The target is the transcriptional regulatory protein, C-terminal domain protein, from Propionibacteriaceae.

Target sequence: MAHVLFVCPAGLIPPENLVLLQHELVVAANGTEALNNLEITDAVVVDAREELAAARSSCQVLAAVGVEEPVMLLVAPESLSVVSPEWGIDDLILESARPAEWELRLRLLIAPHAHSTLSSGSIEIDESACTATVDGNQLDLTYTEFELLKFLVAHPGRVLSREELLKNVWGYDYYGGTRTVDVHVRRLRAKLSTEYDQCIGTVRNVGYRFDPRA

Starting minibinder: SPFFRETRERLIDIYNSKMSAEKAASLLRKIYLEVRREYRGKQGLPEFKELFKLIADTAQKHIKLSD

In silico complex, binder last:
């Protein structure tokens, strides 16, 4: 049994072949309502059988805000040519799909996203929970510290410049200098403890590198 | 709460600013994760729902302008 959020801009009922699977279904009218319900959601199904513009908008809102839960588009065959990668979906399913196809596609969609975890050595990042652990002990990170650690762990062995870290963690319109990167790295190292702070290496005059074997 | 007021002001500023959809998405992703973390297990609070409405409306505005 999975928790499926059904986003239905046209107000149509969920397809009978989905309902038969006995998943926990929660219905939302749009992307706004969807965002309020994601905490326990395993997969999102956006209904594009009708009201294609509203369905596209719902998909694009979820993608723009970086929703990590997988998104499947329910689409009429006549509308397939309208869907594009810019919709930001992870899979699609036709409205004619039988219960077995619904079951299979949902299972395949959920399995890689059931627990969004990055791990490198003793450090584990839970992206959906926005938490990090070291040797199973949860770190008390601010949001920015979490994002910094996540970005470093996602690029092991790469030297990431202060400018690159600033753009990817603080964003393109941050007006502070690169010194904020140094301050946050120092805070992050302190929270990792003396046992693991060396996983974040300084490359003098260039930036920082994450080394899981350090 | 101070977090709510601060975050609402940030979202209103982004909503009213001219920027590319890519820049808006970058800012909104950060705010979305901050709100989701701050209100974890507190989805029933009116201020949580207001912040997510602002996030969605702001995303939708900048997506629409890029069309």
């Amino acid at each position: 049994m999975a928790h499926v959020l059904f986003v239905c801009p046209a107000g149509l009922i969920p397809p009978e072949n989905l309902v038969l699977l006995q998943h926990e279904l929660v219905v939302a009218a749009n992307g706004t309502e969807a965002l309020n319900n994601l905490e326990i959601t395993d997969a999102v199904v956006v209904d594009a059988r009708e009201e294609l513009a509203a369905a596209r908008s719902s998909c694009q809102v979820l993608a723009a805000v970086g929703v990590e839960e997988p998104v499947m588009l329910l689409v009429a065959p006549e509308s397939l040519s309208v869907v594009s990668p810019e919709w930001g979906i992870d899979d699609l399913i036709l409205e004619s799909a039988r219960p077995a196809e619904w079951e299979l596609r949902l299972r395949l969609l959920i399995a890689p996203h059931a627990h969004s975890t990055l791990s490198s050595g003793s450090i584990e990042i839970d992206e959906s929970a926005c938490t990090a652990t070291v040797d199973g002990n949860q770190l008390d990170l601010t949001y920015t510290e979490f994002e910094l650690l996540k970005f470093l762990v996602a690029h092991p062995g790469r030297v990431l410049s202060r400018e690159e870290l600033l753009k990817n963690v603080w964003g393109y319109d941050y007006y502070g200098g690169t010194r904020t990167v140094d301050v946050h790295v120092r805070r992050l190292r302190a929270k990792l403890s003396t046992e693991y702070d060396q996983c974040i290496g300084t490359v003098r005059n260039v930036g920082y590198r994450f080394d899981p074997r350090a | 709460s101070p977090f709510f007021r601060e975050t609402r002001e940030r979202l209103i500023d982004i909503y009213n600013s001219k920027m590319s959809a890519e820049k808006a998405a970058s800012l909104l992703r950060k705010i979305y994760l901050e709100v989701r973390r701050e209100y974890r297990g507190k989805q029933g609070l009116p201020e949580f729902k207001e912040l997510f409405k602002l996030i969605a409306d702001t995303a939708q505005k900048h997506i629409k302008l890029s069309d």

All structures and binding changes described here are computational predictions, not experimental observations.

Step 1 is L27H, in binder helix 2, and it outperforms the starting design in silico. L27 lies against target D173, whereas H27 has no steady partner, and binder K30 also loses its contact with target Y143. Removing a greasy side chain from beside a carboxylate may help, but no new contact explains the gain. This variant becomes the working design.

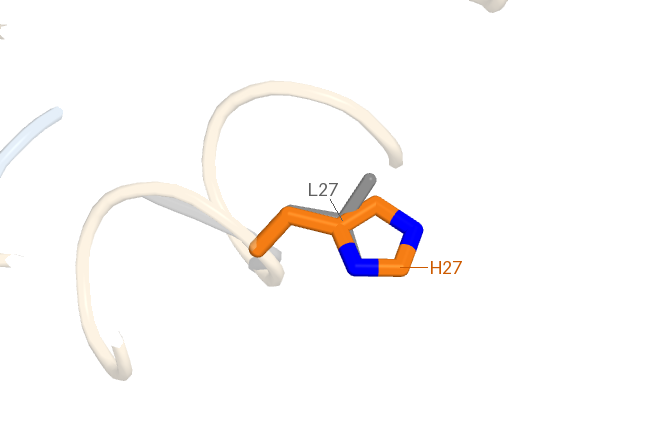
L27H, with the old side chain in gray and the new in orange; target residues, blue in close-ups, are too distant to be drawn here. Dashes in these pictures mark polar contacts in a single prediction; the text follows the consensus of the predictions, so the two can differ.

Step 2 pairs R36Y with A56S and comes out about level with the working design. Beforehand, R36 forms a salt bridge with target E69, and A56 rests on target T32. The variant sits in a different pose, with Y36 grazing target E101 and R105 and S56 grazing target E103 and L104. The tie therefore says little about either change at the original site, and neither is kept.

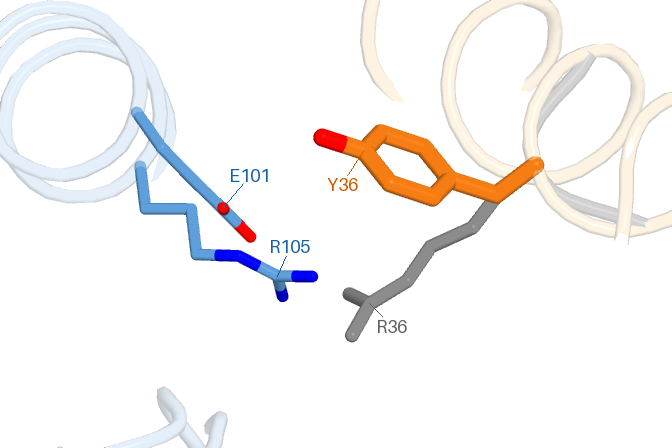
R36Y with target E101 and R105, the old binder overlaid on the new pose.

Step 3, Y32M, underperforms in silico. From helix 2, the Y32 ring covers a hydrophobic patch made of target L35, V65 and V67, of which methionine holds only V65. A slim, flexible chain probably covers this surface less well than a broad ring. Y32 stays.

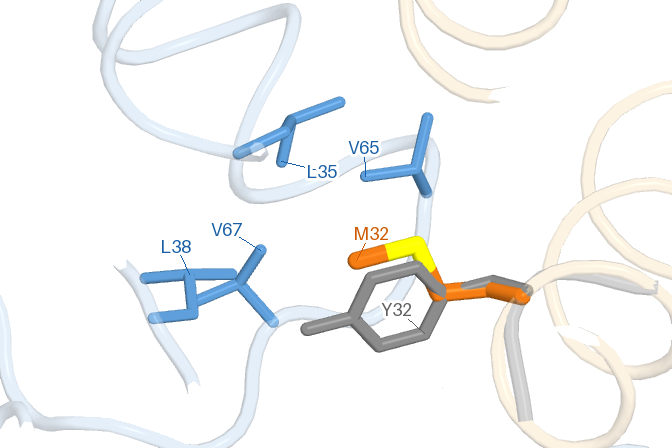
Y32M beside target L35, L38, V65 and V67.

Step 4 makes A56K in helix 3, and the variant underperforms by a wide margin. Alanine fits against target T32, while the lysine variant cannot be placed reliably. A long, charged side chain may simply lack room there, and the change is dropped.

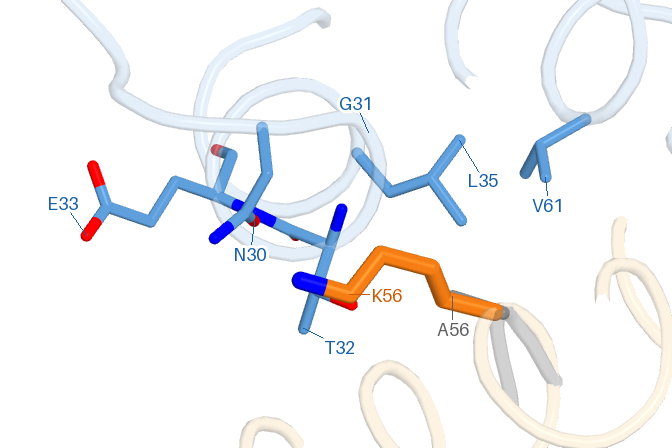
A56K overlaid on the earlier pose, near target G31, T32, L35 and V61.

With Y32N, step 5 falls far below the working design. No dependable binding mode replaces the one in which tyrosine covers target L35, V65 and V67. Asparagine is both short and polar, which plausibly suits this patch even less than methionine does. Tyrosine is retained.

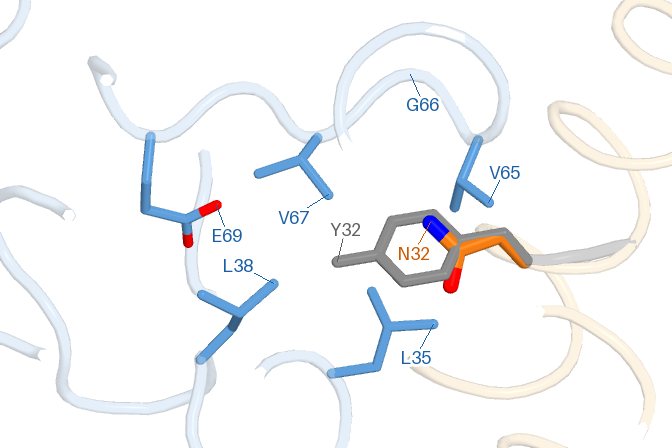
Y32N overlaid on the earlier pose, with target L35, L38, V65 and V67.

Step 6, I63S, heavily underperforms in silico. I63, in helix 3, leans on target Q60 and V61, and with serine the binder's placement becomes uncertain. The likely cost is the loss of nonpolar surface that a small hydroxyl side chain cannot supply. I63 stays.

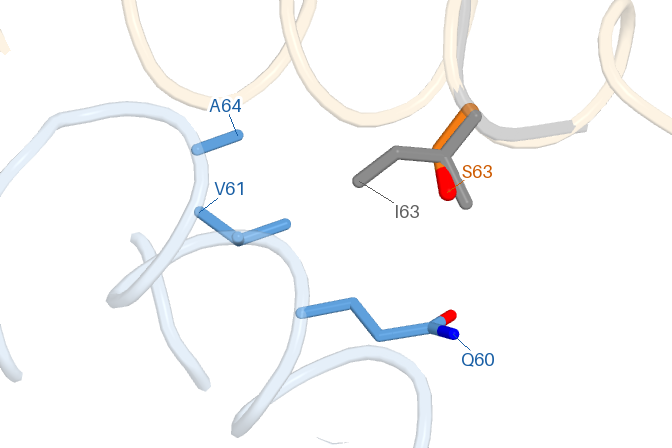
I63S overlaid on the earlier pose, next to target Q60, V61 and A64.

Step 7 combines R29F and R37V, and the pair underperforms severely. In the working design, R29 hydrogen-bonds to the backbone of target A63 and A64 and runs along V65 and G66, while binder R37 touches target Y143. The variant has no trustworthy pose. Neither new side chain can donate a hydrogen bond, but the damage cannot be assigned to either alone. Both are discarded.

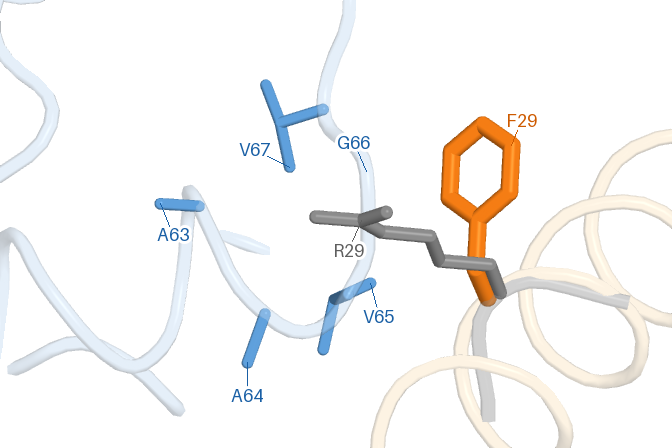
R29F overlaid on the earlier pose, along target A63 through V67.

In step 8, A56L underperforms by a large margin and is set aside. Alanine's fit against target T32 gives way to an uncertain placement, as it does with lysine. Since leucine is uncharged, bulk looks like the shared problem.

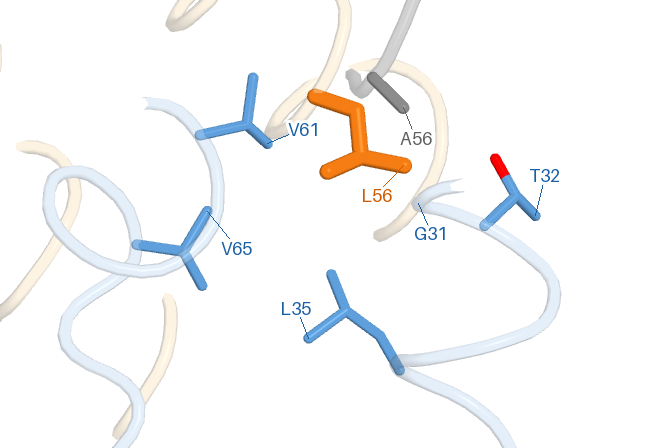
A56L among target G31, T32, L35, V61 and V65.

Step 9 brings R29M together with F48S and underperforms in silico. M29 still lies along target V65 and G66 but loses arginine's hydrogen bonds to the target backbone. S48 hydrogen-bonds to target N36, which F48 only brushes, and binder R36, R40 and Q43 gain contacts with target L38, E39 and N36, respectively. These additions apparently fail to offset losing the arginine, the ring or both. The working design is unchanged.

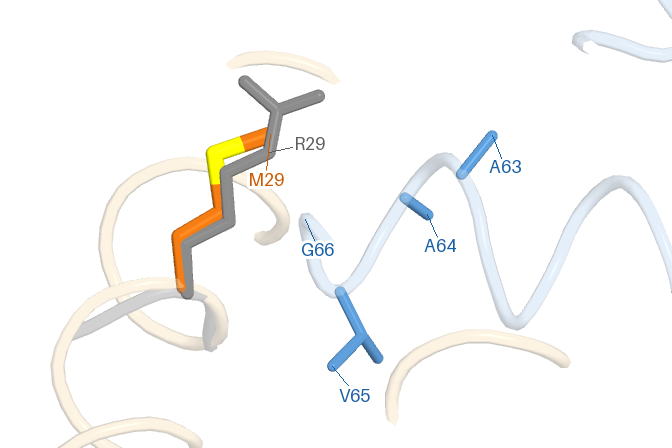
R29M with target A63, A64, V65 and G66.

Step 10, Y32M plus A59G, greatly underperforms. Beforehand, Y32 covers its hydrophobic patch and A59 skims target V61, A64 and V65; afterward, no pose is reliable. The drop exceeds that for Y32M alone, suggesting that glycine adds a cost, perhaps by loosening helix 3. Neither change is kept.

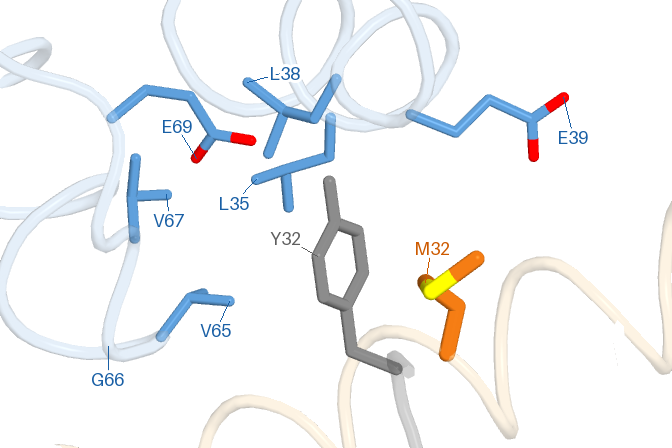
Y32M near target L35, L38, V65, V67 and E69.

Step 11 is F52I, which outperforms the working design in silico. Isoleucine meets target L35 and N36 from helix 3, just as phenylalanine does. Elsewhere, binder Q43 loses its hydrogen bond to target E39, and binder K53 leaves target T32. The smaller, branched side chain may fit more comfortably, though the contacts do not account for the gain. F52I is carried forward.

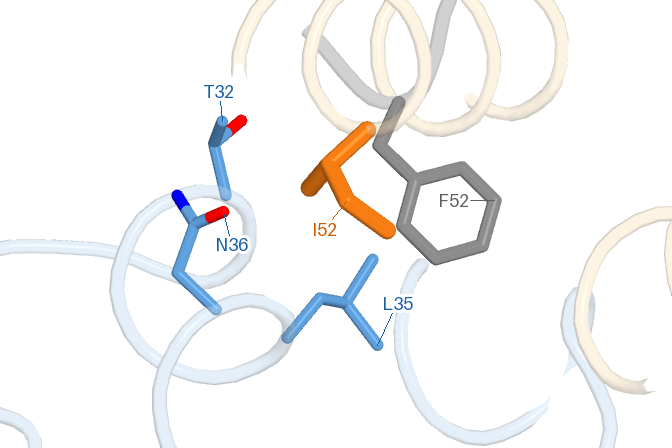
F52I against target T32, L35 and N36.

A56V, in step 12, underperforms the new working design. Valine keeps alanine's contact with target T32 and also reaches target V61, yet the added contact brings no net benefit. Taken with lysine and leucine, this suggests that the site wants a small residue in this pose. A56 stays.

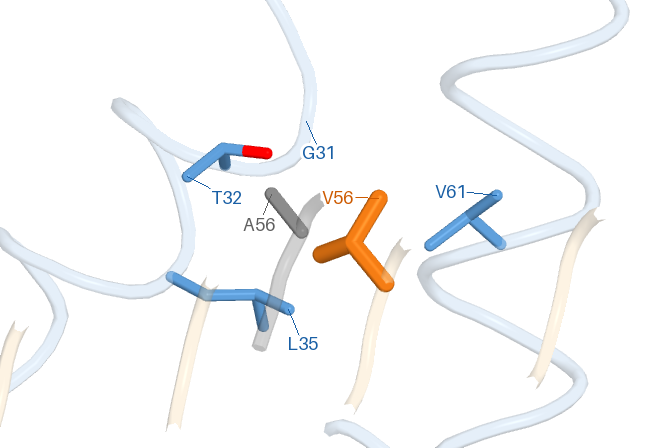
A56V with target G31, T32, L35 and V61.

Step 13 reverses a charge with R36E, and the result underperforms in silico. R36 makes a salt bridge with target E69 and a hydrogen bond to the backbone of target L38, while E36 holds no lasting contact. Binder R29 regains hydrogen bonds to the backbone of target A63 and A64, but that seems too little to make up for the lost pairing and possible repulsion from target E69. Arginine is retained.

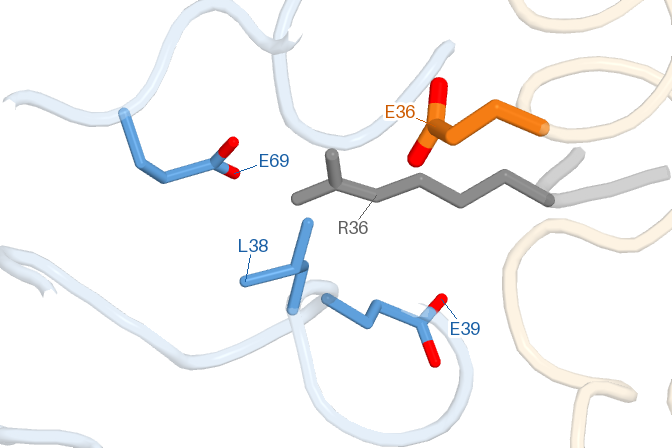
R36E near target L38, E39 and E69.

Step 14, G41A, underperforms. In the loop between helices 2 and 3, the G41 backbone hydrogen-bonds to target E39. Alanine loses that bond, although binder K30 returns to target Y143. Glycine may permit a loop shape that a methyl group disfavors, and it stays.

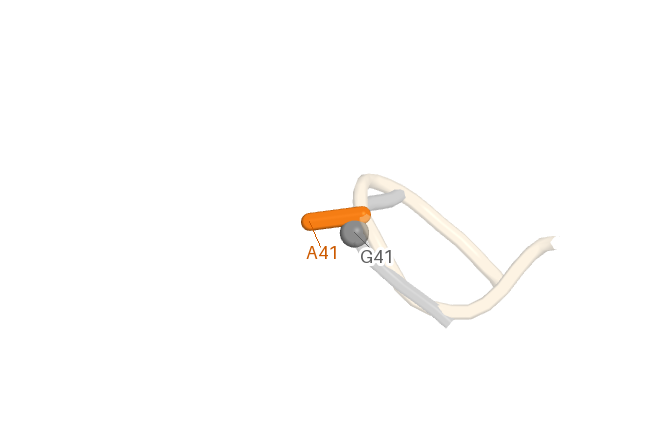
G41A, with no target residue near enough to be drawn.

Step 15 introduces A25F in helix 2 and outperforms the working design by a wide margin in silico. Both side chains rest on target A64, and binder I63 now regains contact with target V61. The ring probably buries more surface around the same small partner, though the contacts only partly explain so large a gain. A25F joins the working design.

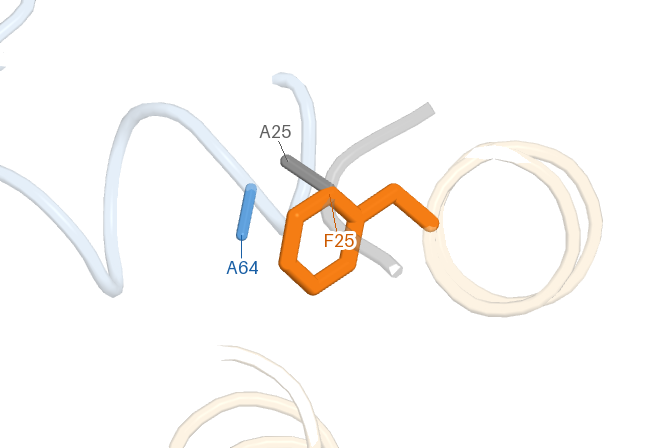
A25F beside target A64.

Step 16 couples Y32F with L33R, and together they outperform in silico. F32 keeps target L35, V65 and V67 and adds L38. R33 preserves leucine's contact with target Y143, reaches target C130 and forms a salt bridge with target E68, though it comes close to the like charge of target K150. Binder R37 gains a hydrogen bond to the backbone of target L141, while binder R36 loses its bond to target L38. Wider hydrophobic coverage, the new charge pair or both could be responsible. Both changes are carried forward.

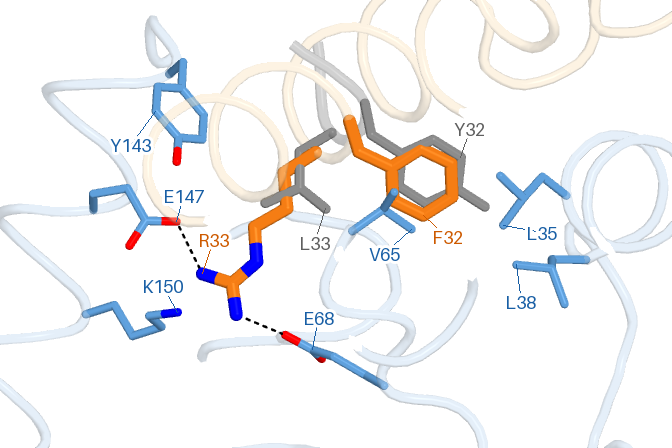
Y32F and L33R with target L35, L38, V65, E68, Y143 and K150.

Step 17, R40K, performs on a par with the working design. In the binder's loop, R40 makes only glancing contact with target E39, A129, T131 and Q138, and lysine likewise just grazes E39 and A129. Exchanging positive side chains at so loose a contact appears to matter little, and R40 stays.

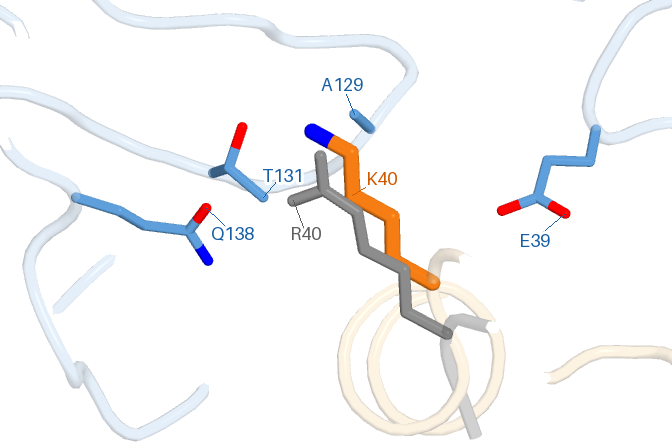
R40K near target E39, A129, T131 and Q138.

The best design overall is the one from step 16. It carries A25F, L27H, Y32F, L33R and F52I, has a confidently predicted interface, and far outperforms the start in silico.

Final minibinder: SPFFRETRERLIDIYNSKMSAEKAFSHLRKIFREVRREYRGKQGLPEFKELIKLIADTAQKHIKLSD

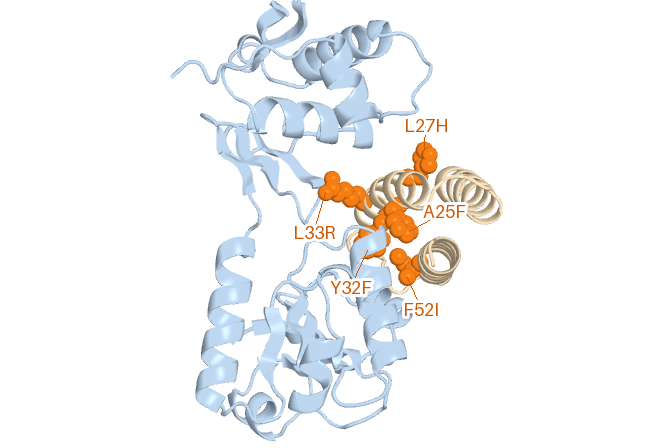
The whole final complex, with the target in pale blue, the binder in pale orange and the side chains that differ from the start as orange spheres.

Against this target, the predictions favor hydrophobic coverage of the surface around target L35, V61, A64 and V65. On the binder, that means phenylalanine at 25 over target A64, an aromatic ring at 32 across target L35, V65 and V67, isoleucine at 52 against target L35 and N36, and a nonpolar side chain such as isoleucine at 63 against target Q60 and V61. Binder position 56, facing target T32, is best kept small.

Around this core, they favor binder arginines at 36 and 33 that pair with target E69 and E68, although R33 is tested only alongside F32. They also prefer glycine at binder position 41, whose backbone meets target E39, and histidine over leucine at 27. Support for keeping binder R29, R37, F48 and A59 comes only from combined changes. The binder changes to avoid, by these predictions, are added bulk at 56, loss of the ring at 32, a small polar residue at 63, a negative charge at 36 and alanine at 41.